What a Cas2 surface asks of a nanobody, one mutation at a time

The target is the CRISPR-associated endonuclease Cas2 from Candidatus Aenigmatarchaeota archaeon.

Target sequence: MEFIMVFDIPREKGSVQRQVSRLLAKTGAKQIQRSVWKSRELQELIDISSFIRKSGGDARILEERFVF
Starting nanobody, numbered sequentially along the chain: EVQLVESGGGLVQPGGSLRLSCAASGFTISGRKLAWFRQAPGKEREFVAESPRPSLALYGASVVGRFTMSRDDSKNTVYLQMNSLRAEDTAVYYCAAGKKPYSYGDLGYWGQGTLVTVSS

Structure prediction before any mutation:
């Protein structure tokens, strides 16, 4: 099952972005768009999204479903 | 009885260092998310650092590069090394832990706090 994380990190919080980027690289997540990433590793995405929210950003995790 | 007890707070000059400890009792920290938060007078509680697991530590923007969080699961203890302290780091520092191991849940156990004052 694939999950999609969509997030927004305030521009002035570059250190948060760098920490998020390191985690996404470590998990092997696939980037779909600038702030949209796909991964099977749900727990890793939850940890990243929780960190983003605690740091003043926003994040959501969605379940990928095939419609067609 | 479940407890988290912080220690190591005190008065320190700007540029100085302190090491905070947090001893857990009544539960094991293994498998749990651990975190440090702080609250300055008249301000909302601010995220400082978290360790979802032993190999990982993440930091709030205001402390990254100056603070280092660690955990010793075998001693049931959490640490925060605070370097290059500034007046704005003055706050009560709280240790927190996830209420369930290996869980999505957020923090459910909190300590009483330890005061850190950074003043010349």
């Amino acid at each position: 099952m694939e999950f999609i994380m969509v997030f927004d990190i305030p521009r002035e919080k570059g250190s948060v972005q760098r920490q998020v980027s390191r985690l996404l690289a470590k998990t092997g997540a696939k980037q779909i768009q600038r702030s949209v990433w796909k991964s099977r590793e749900l727990q890793e995405l939850i940890d990243i999204s929780s960190f983003i929210r605690k740091s003043g950003g926003d994040a959501r995790i969605l379940e990928e479903r095939f419609v067609f | 009885e479940v407890q988290l007890v912080e220690s190591g707070g005190g008065l320190v000059q700007p540029g100085g260092s302190l090491r905070l400890s947090c001893a857990a009792s009544g539960f094991t920290i293994s498998g749990r998310k651990l975190a440090w938060f702080r609250q300055a007078p008249g301000k909302e509680r601010e995220f400082v650092a978290e360790s979802p697991r032993p190999s990982l530590a993440l930091y709030g923007a205001s402390v990254v590069g100056r603070f280092t969080m660690s955990r010793d699961d075998s001693k049931n203890t959490v640490y925060l090394q605070m370097n290059s302290l500034r007046a704005e780091d003055t706050a009560v520092y709280y240790c927190a832990a996830g209420k369930k191991p290996y869980s999505y849940g957020d923090l459910g156990y909190w300590g009483q706090g330890t005061l850190v004052t950074v003043s010349s």

Everything below, structures and outcomes alike, is a computer model's prediction of binding, not a laboratory measurement.

Step 1. We are deciding which designs to keep, and the starting nanobody is the current lead. Should the Arg53Pro/Tyr59Trp variant, changed twice in CDR2, bind the target worse?
Result: Yes, far worse by prediction, so the lead stays. Arg53 forms salt bridges with the target's Glu44 and Asp47, while the backbone of Tyr59 hydrogen-bonds to the target's Gln19. With both mutations, the model no longer finds a binding pose it trusts. Proline has no charge to offer two acidic residues, which probably matters, but the pair can't be separated.

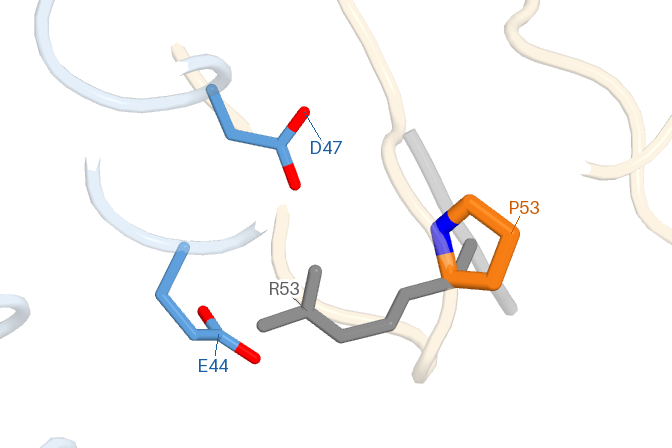
Close-up of Arg53Pro, with the old side chain in gray, the new one in orange and target residues Glu44 and Asp47 in blue; the variant is laid onto the earlier design's pose. In every panel, a dashed line is a polar contact in that particular model; the description keeps to bonds found in a majority of the models.

Step 2. Before Pro52Gly/Leu58Val goes on the order sheet: does this CDR2 pair hurt binding to the target?
Result: Yes, predicted binding suffers badly, and the lead is unchanged. Pro52 rests against the target's Asp47, and Leu58 sits against Leu23 and Phe51, a greasy patch of the target. In the variant neither contact can be read with any confidence. Both new side chains are smaller, so lost packing is a fair guess, though this step doesn't say which mutation does the damage.

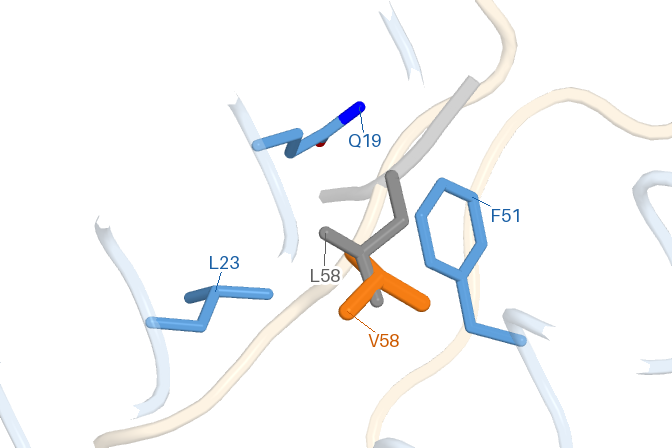
Close-up of Leu58Val beside target residues Gln19, Leu23 and Phe51.

Step 3. Is the Glu50Arg/Leu58Ser variant, again in CDR2, predicted to strengthen or weaken binding to the target?
Result: Predicted to weaken it, by a large margin; the lead holds. Glu50 makes a salt bridge with the target's Lys54, and Leu58 packs on Leu23 and Phe51. Arginine puts a positive charge where a negative one faced a lysine, and serine puts a small polar group against a hydrophobic patch. Either could plausibly cost the pose, which the model can't place reliably here.

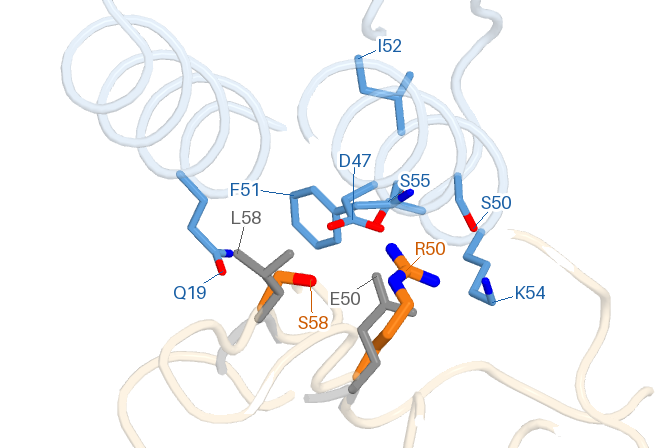
Close-up of Glu50Arg and Leu58Ser, laid onto the earlier design's pose, with target residues including Asp47, Phe51 and Lys54.

Step 4. Does Leu34Val/Pro52Leu, one mutation in CDR1 and one in CDR2, raise binding?
Result: It doesn't; predicted binding is flat, and the lead stays put. Residue 34 has no steady contact with the target before or after. Leu52 packs on the target's Asp47, just as Pro52 does. Nearby, the binder's Lys33 gains a salt bridge with Asp47 while Arg53 gives up its own to the same residue. One charge pair replacing another may be why little changes.

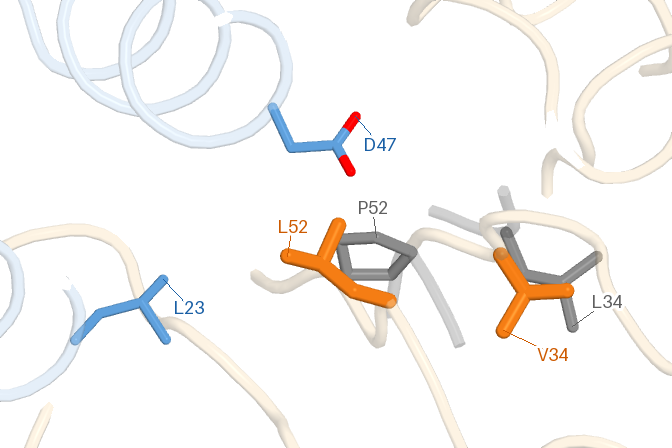
Close-up of Pro52Leu and Leu34Val, with target residues Leu23 and Asp47.

Step 5. How would you characterise the effect of Leu56Ile, in CDR2, on binding to the target?
Result: Neutral: predicted binding is essentially unaltered, and the mutation is not carried forward. Leu56 packs on the target's Leu23, and so does Ile56. The two side chains are equally greasy and nearly the same size, so an even exchange makes sense. The framework residue Phe37 no longer packs on the target's Lys54 in this model, with no visible penalty.

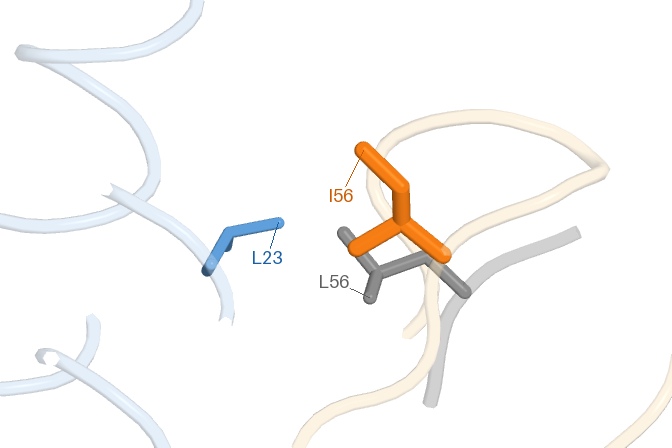
Close-up of Leu56Ile, with target residue Leu23.

Step 6. Now Leu58Val alone. Should this variant bind the target worse than the current lead, still the starting design?
Result: Yes, far worse by prediction, and the lead stands. This is the isolated test that step 2 lacked: Leu58Val is enough by itself to cost the model its confident pose. Leucine packs on the target's Leu23 and Phe51. Valine is just as hydrophobic in character but shorter, so the likely inference is that this spot needs leucine's size as well as its greasiness.

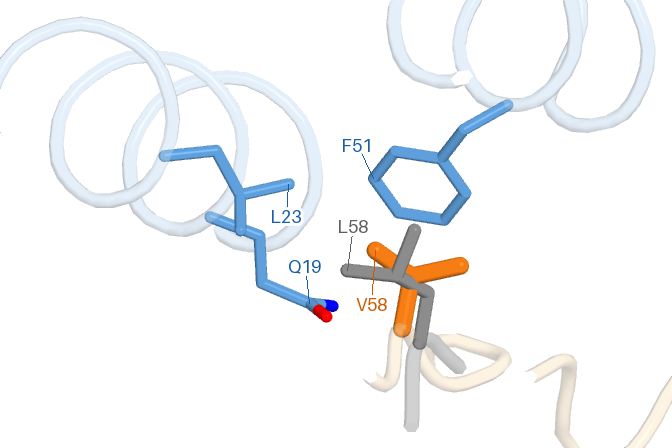
Close-up of Leu58Val as a single mutation, with target residues Gln19, Leu23 and Phe51.

Step 7. Before ordering Leu56Ile/Tyr102Asp, which pairs a CDR2 mutation with one in CDR3: does it hurt binding?
Result: No, it is predicted to help, and this variant becomes the current lead. Ile56 packs on the target's Leu23 as leucine did, and step 5 found that swap neutral on the same background. That points towards Tyr102Asp, or the two together, as the source of the gain. Yet residue 102 shows no steady target contact before or after, so the contacts don't explain it.

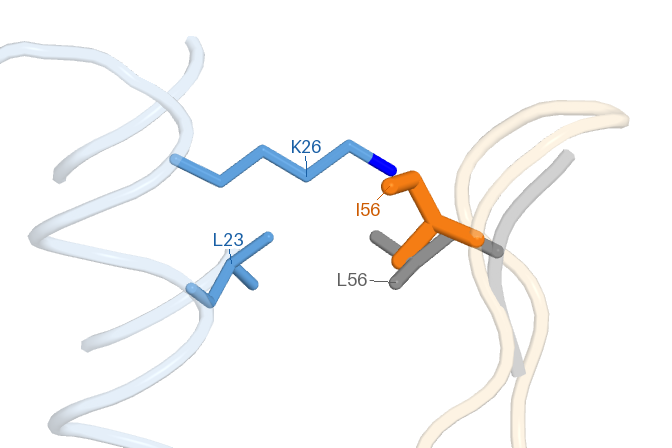
Close-up of Leu56Ile, with target residues Leu23 and Lys26.

Step 8. Is Pro52Leu/Gly108Ala, in CDR2 and CDR3, predicted to strengthen or weaken binding?
Result: Predicted to strengthen it, and both mutations join the current lead. Leu52 keeps the packing on the target's Asp47 that Pro52 had, and the binder's Lys33 gains a salt bridge with that same aspartate. Residue 108 makes no steady contact either way. The new charge pair may help, but it also appeared in step 4 without a gain, so the credit remains open.

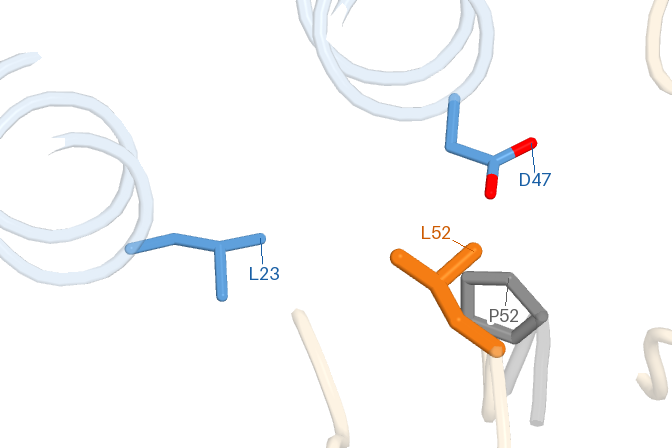
Close-up of Pro52Leu, with target residues Leu23 and Asp47.

Step 9. Does Leu58Lys/Tyr59Phe, at neighbouring CDR2 positions, raise binding?
Result: It doesn't; it is predicted to lower it severely, and the lead is kept. Leu58 packs on the target's Leu23 and Phe51, where a charged lysine is a poor match. Tyr59 reaches Gln19 through its backbone, a bond that phenylalanine could in principle also make. Suspicion therefore leans towards Lys58, but the mutations are tested only together and the model offers no dependable pose.

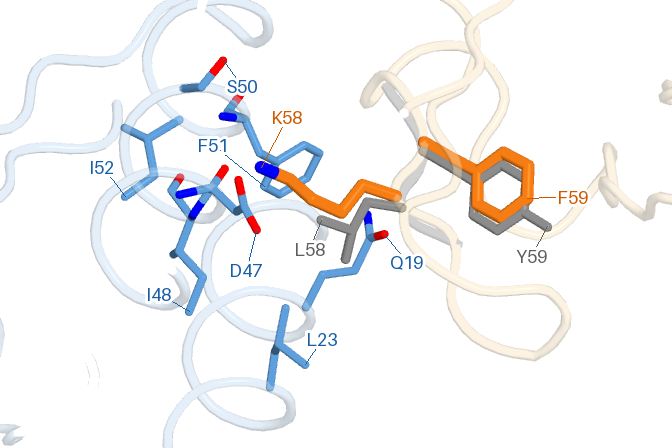
Close-up of Leu58Lys and Tyr59Phe, laid onto the earlier design's pose, with target residues including Gln19, Leu23 and Phe51.

Step 10. What is the effect of Leu52Gln/Leu58Gly on binding to the target?
Result: Unfavourable: predicted binding suffers heavily, and the lead remains. Leu52 packs on the target's Asp47 and Leu58 on Leu23 and Phe51. Glycine has no side chain to fill the space at 58, which could well be enough to explain the collapse, given what the milder valine does there. What glutamine does at 52 can't be told from this pair.

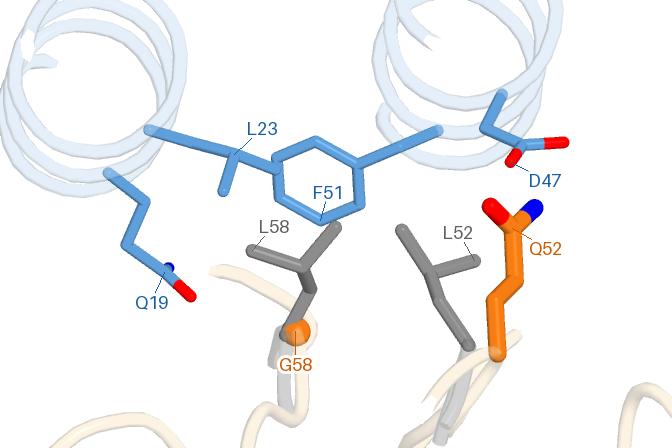
Close-up of Leu58Gly and Leu52Gln, laid onto the earlier design's pose, with target residues Gln19, Leu23, Asp47 and Phe51.

Step 11. Should we expect the Lys33His/Ile56Leu variant, in CDR1 and CDR2, to bind worse than the current lead?
Result: Yes, far worse by prediction, so neither mutation is kept. Lys33 holds a salt bridge with the target's Asp47, although it also lies near the like-charged Lys54. Histidine is mostly uncharged at neutral pH and would pair less well with an aspartate. Since leucine and isoleucine were interchangeable at 56 in step 5, His33 is the likelier culprit, though the background has changed since then.

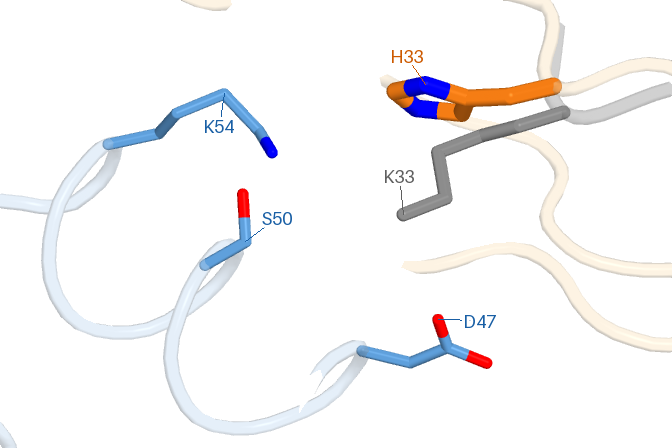
Close-up of Lys33His, with target residues Asp47, Ser50 and Lys54.

Step 12. Before Arg53Tyr/Leu58Val is ordered: does this CDR2 pair hurt binding?
Result: Yes, predicted binding drops sharply, and the lead is unchanged. Arg53 forms a salt bridge with the target's Glu44, which an uncharged tyrosine can't replace. But Leu58, packed on Leu23 and Phe51, also becomes valine, and that mutation alone was ruinous in step 6. It may account for the whole loss, so this step says little about tyrosine at 53.

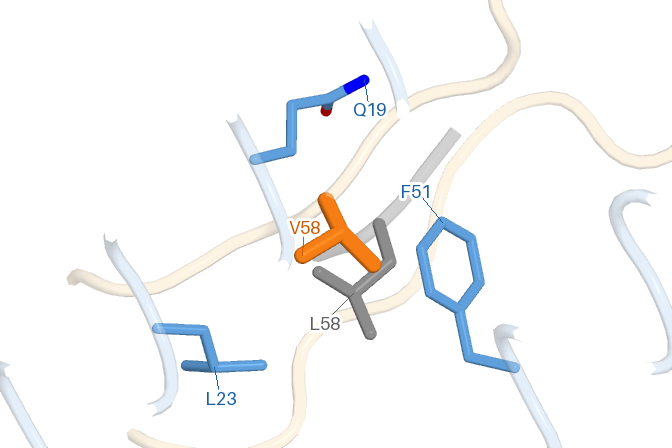
Close-up of Leu58Val, with target residues Gln19, Leu23 and Phe51.

Step 13. Is Ala57Ile, in CDR2, predicted to strengthen or weaken binding?
Result: Neither; predicted binding stays about the same, and alanine is retained. Ala57 only grazes the target's Gln19, and the larger Ile57 does no more than that. A side chain at the margin of the interface probably has little to gain from extra bulk.

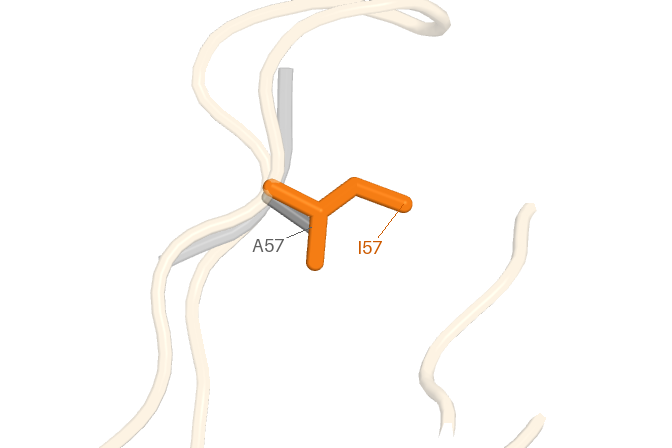
Close-up of Ala57Ile, with no target residue close enough to be drawn.

Step 14. Does Leu107Tyr, in CDR3, raise binding?
Result: It does, by a large predicted margin, and it becomes part of the current lead. As a single mutation, it earns the credit alone. Leu107 has no steady contact with the target, and Tyr107 adds only a marginal touch on Lys54. An aromatic ring can sit favourably near a lysine, but so slight a contact doesn't account for a gain this big.

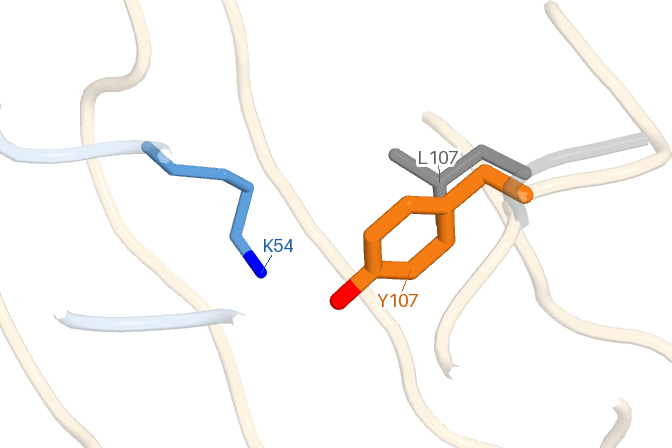
Close-up of Leu107Tyr, with target residue Lys54.

Step 15. How does Leu52Tyr, in CDR2, affect binding to the target?
Result: Unfavourable: predicted binding is worse, and leucine stays. On paper the contacts look richer. Leu52 packs on the target's Asp47 alone, whereas Tyr52 packs on Leu23, Glu44 and Asp47 and hydrogen-bonds to Glu44. The contacts therefore don't explain the result, and they are a useful warning that a longer list of contacts needn't mean a better predicted binder.

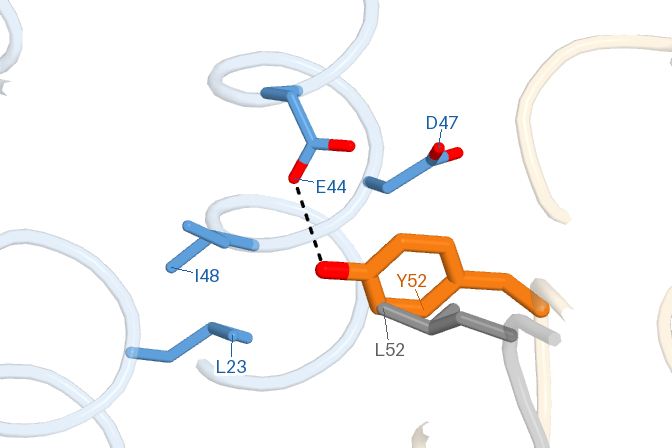
Close-up of Leu52Tyr, with target residues Leu23, Glu44, Asp47 and Ile48.

Step 16. Should the Glu50Ile/Tyr104Met variant, in CDR2 and CDR3, bind worse than the current lead?
Result: Yes, far worse by prediction, and the lead holds. Glu50 makes a salt bridge with the target's Lys54, and Tyr104 packs on Ile46. Isoleucine can't pair with the lysine's charge, a likely part of the problem, while methionine gives up the aromatic ring. No trustworthy pose emerges, and the two effects can't be separated.

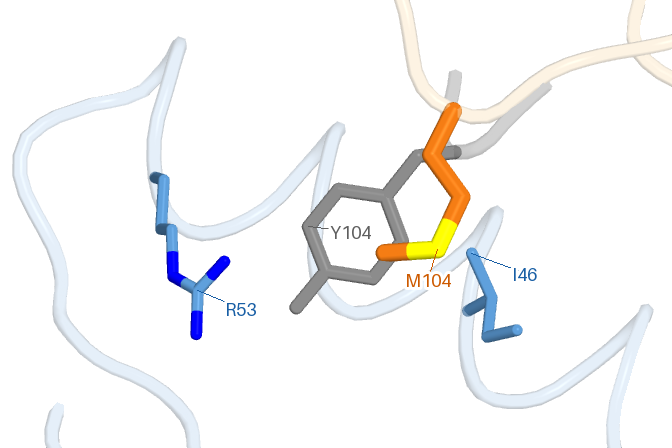
Close-up of Tyr104Met, with target residues Ile46 and Arg53.

Step 17. Before Tyr59Ser/Tyr104Val goes on the order sheet: does it hurt binding?
Result: Yes, predicted binding suffers, though the pose survives, and the lead is not replaced. Ser59 keeps the backbone hydrogen bond to the target's Gln19. At 104, tyrosine's packing on Ile46 shrinks to a faint touch with the smaller valine. That thinner contact may be the reason, but the loss of tyrosine's side chain at 59 could also contribute.

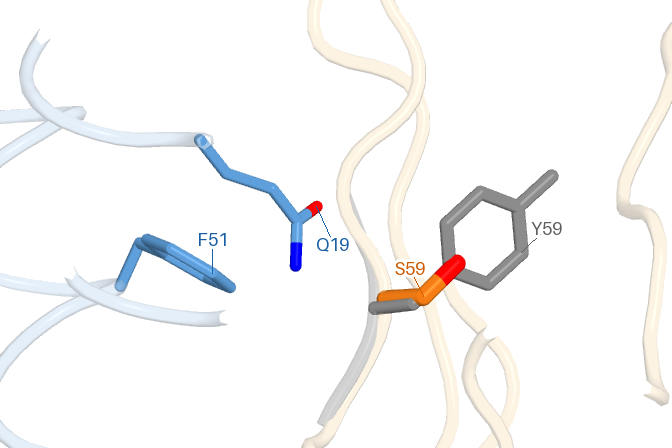
Close-up of Tyr59Ser, with target residues Gln19 and Phe51.

The best design overall is the one from step 14, carrying Pro52Leu, Leu56Ile, Tyr102Asp, Leu107Tyr and Gly108Ala. It is predicted to bind far better than the starting nanobody, with a confidently modelled interface.

Best design: EVQLVESGGGLVQPGGSLRLSCAASGFTISGRKLAWFRQAPGKEREFVAESLRPSIALYGASVVGRFTMSRDDSKNTVYLQMNSLRAEDTAVYYCAAGKKPDSYGDYAYWGQGTLVTVSS

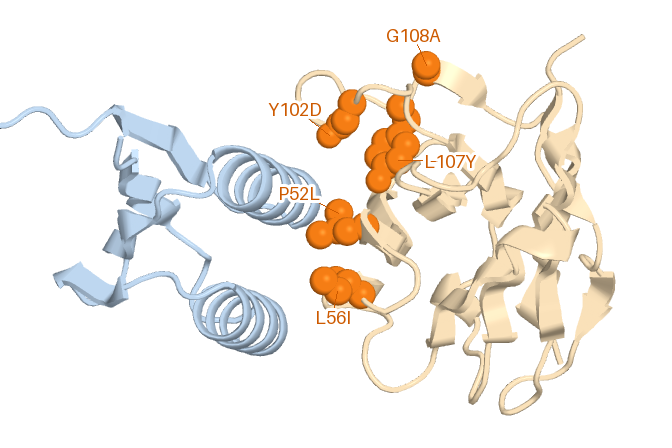
The whole complex, with the target in pale blue, the binder in pale orange and the side chains that differ from the start as orange spheres.

So what does this target want from a binder? The predictions favor a greasy core with charges matched around it. Leucine at 58, against the target's Leu23 and Phe51, is the firmest lesson: valine fails alone, and serine, lysine and glycine all fail in pairs. Position 56 also wants a hydrophobic side chain on Leu23, and leucine or isoleucine will do.

Around that core, keep an acid at 50 for the target's Lys54, and positive charges at 33 and 53 for Asp47 and Glu44. Every variant that breaks this pattern does far worse, but always alongside another mutation, so the support is suggestive. Tyrosine at 104, on Ile46, has the same standing. At 59 the contact with Gln19 comes from the backbone, so the side chain's own role is unclear.

At 52, leucine is favored over tyrosine, and proline is workable. In CDR3, tyrosine at 107 brings a clear predicted gain that its contacts don't explain. Asp102 hydrogen-bonds to the target's Gln43 in the best design, despite lying near the like-charged Asp47, but its benefit was never isolated. Above all, avoid trimming or polarising position 58, and don't judge a mutation by its contacts alone.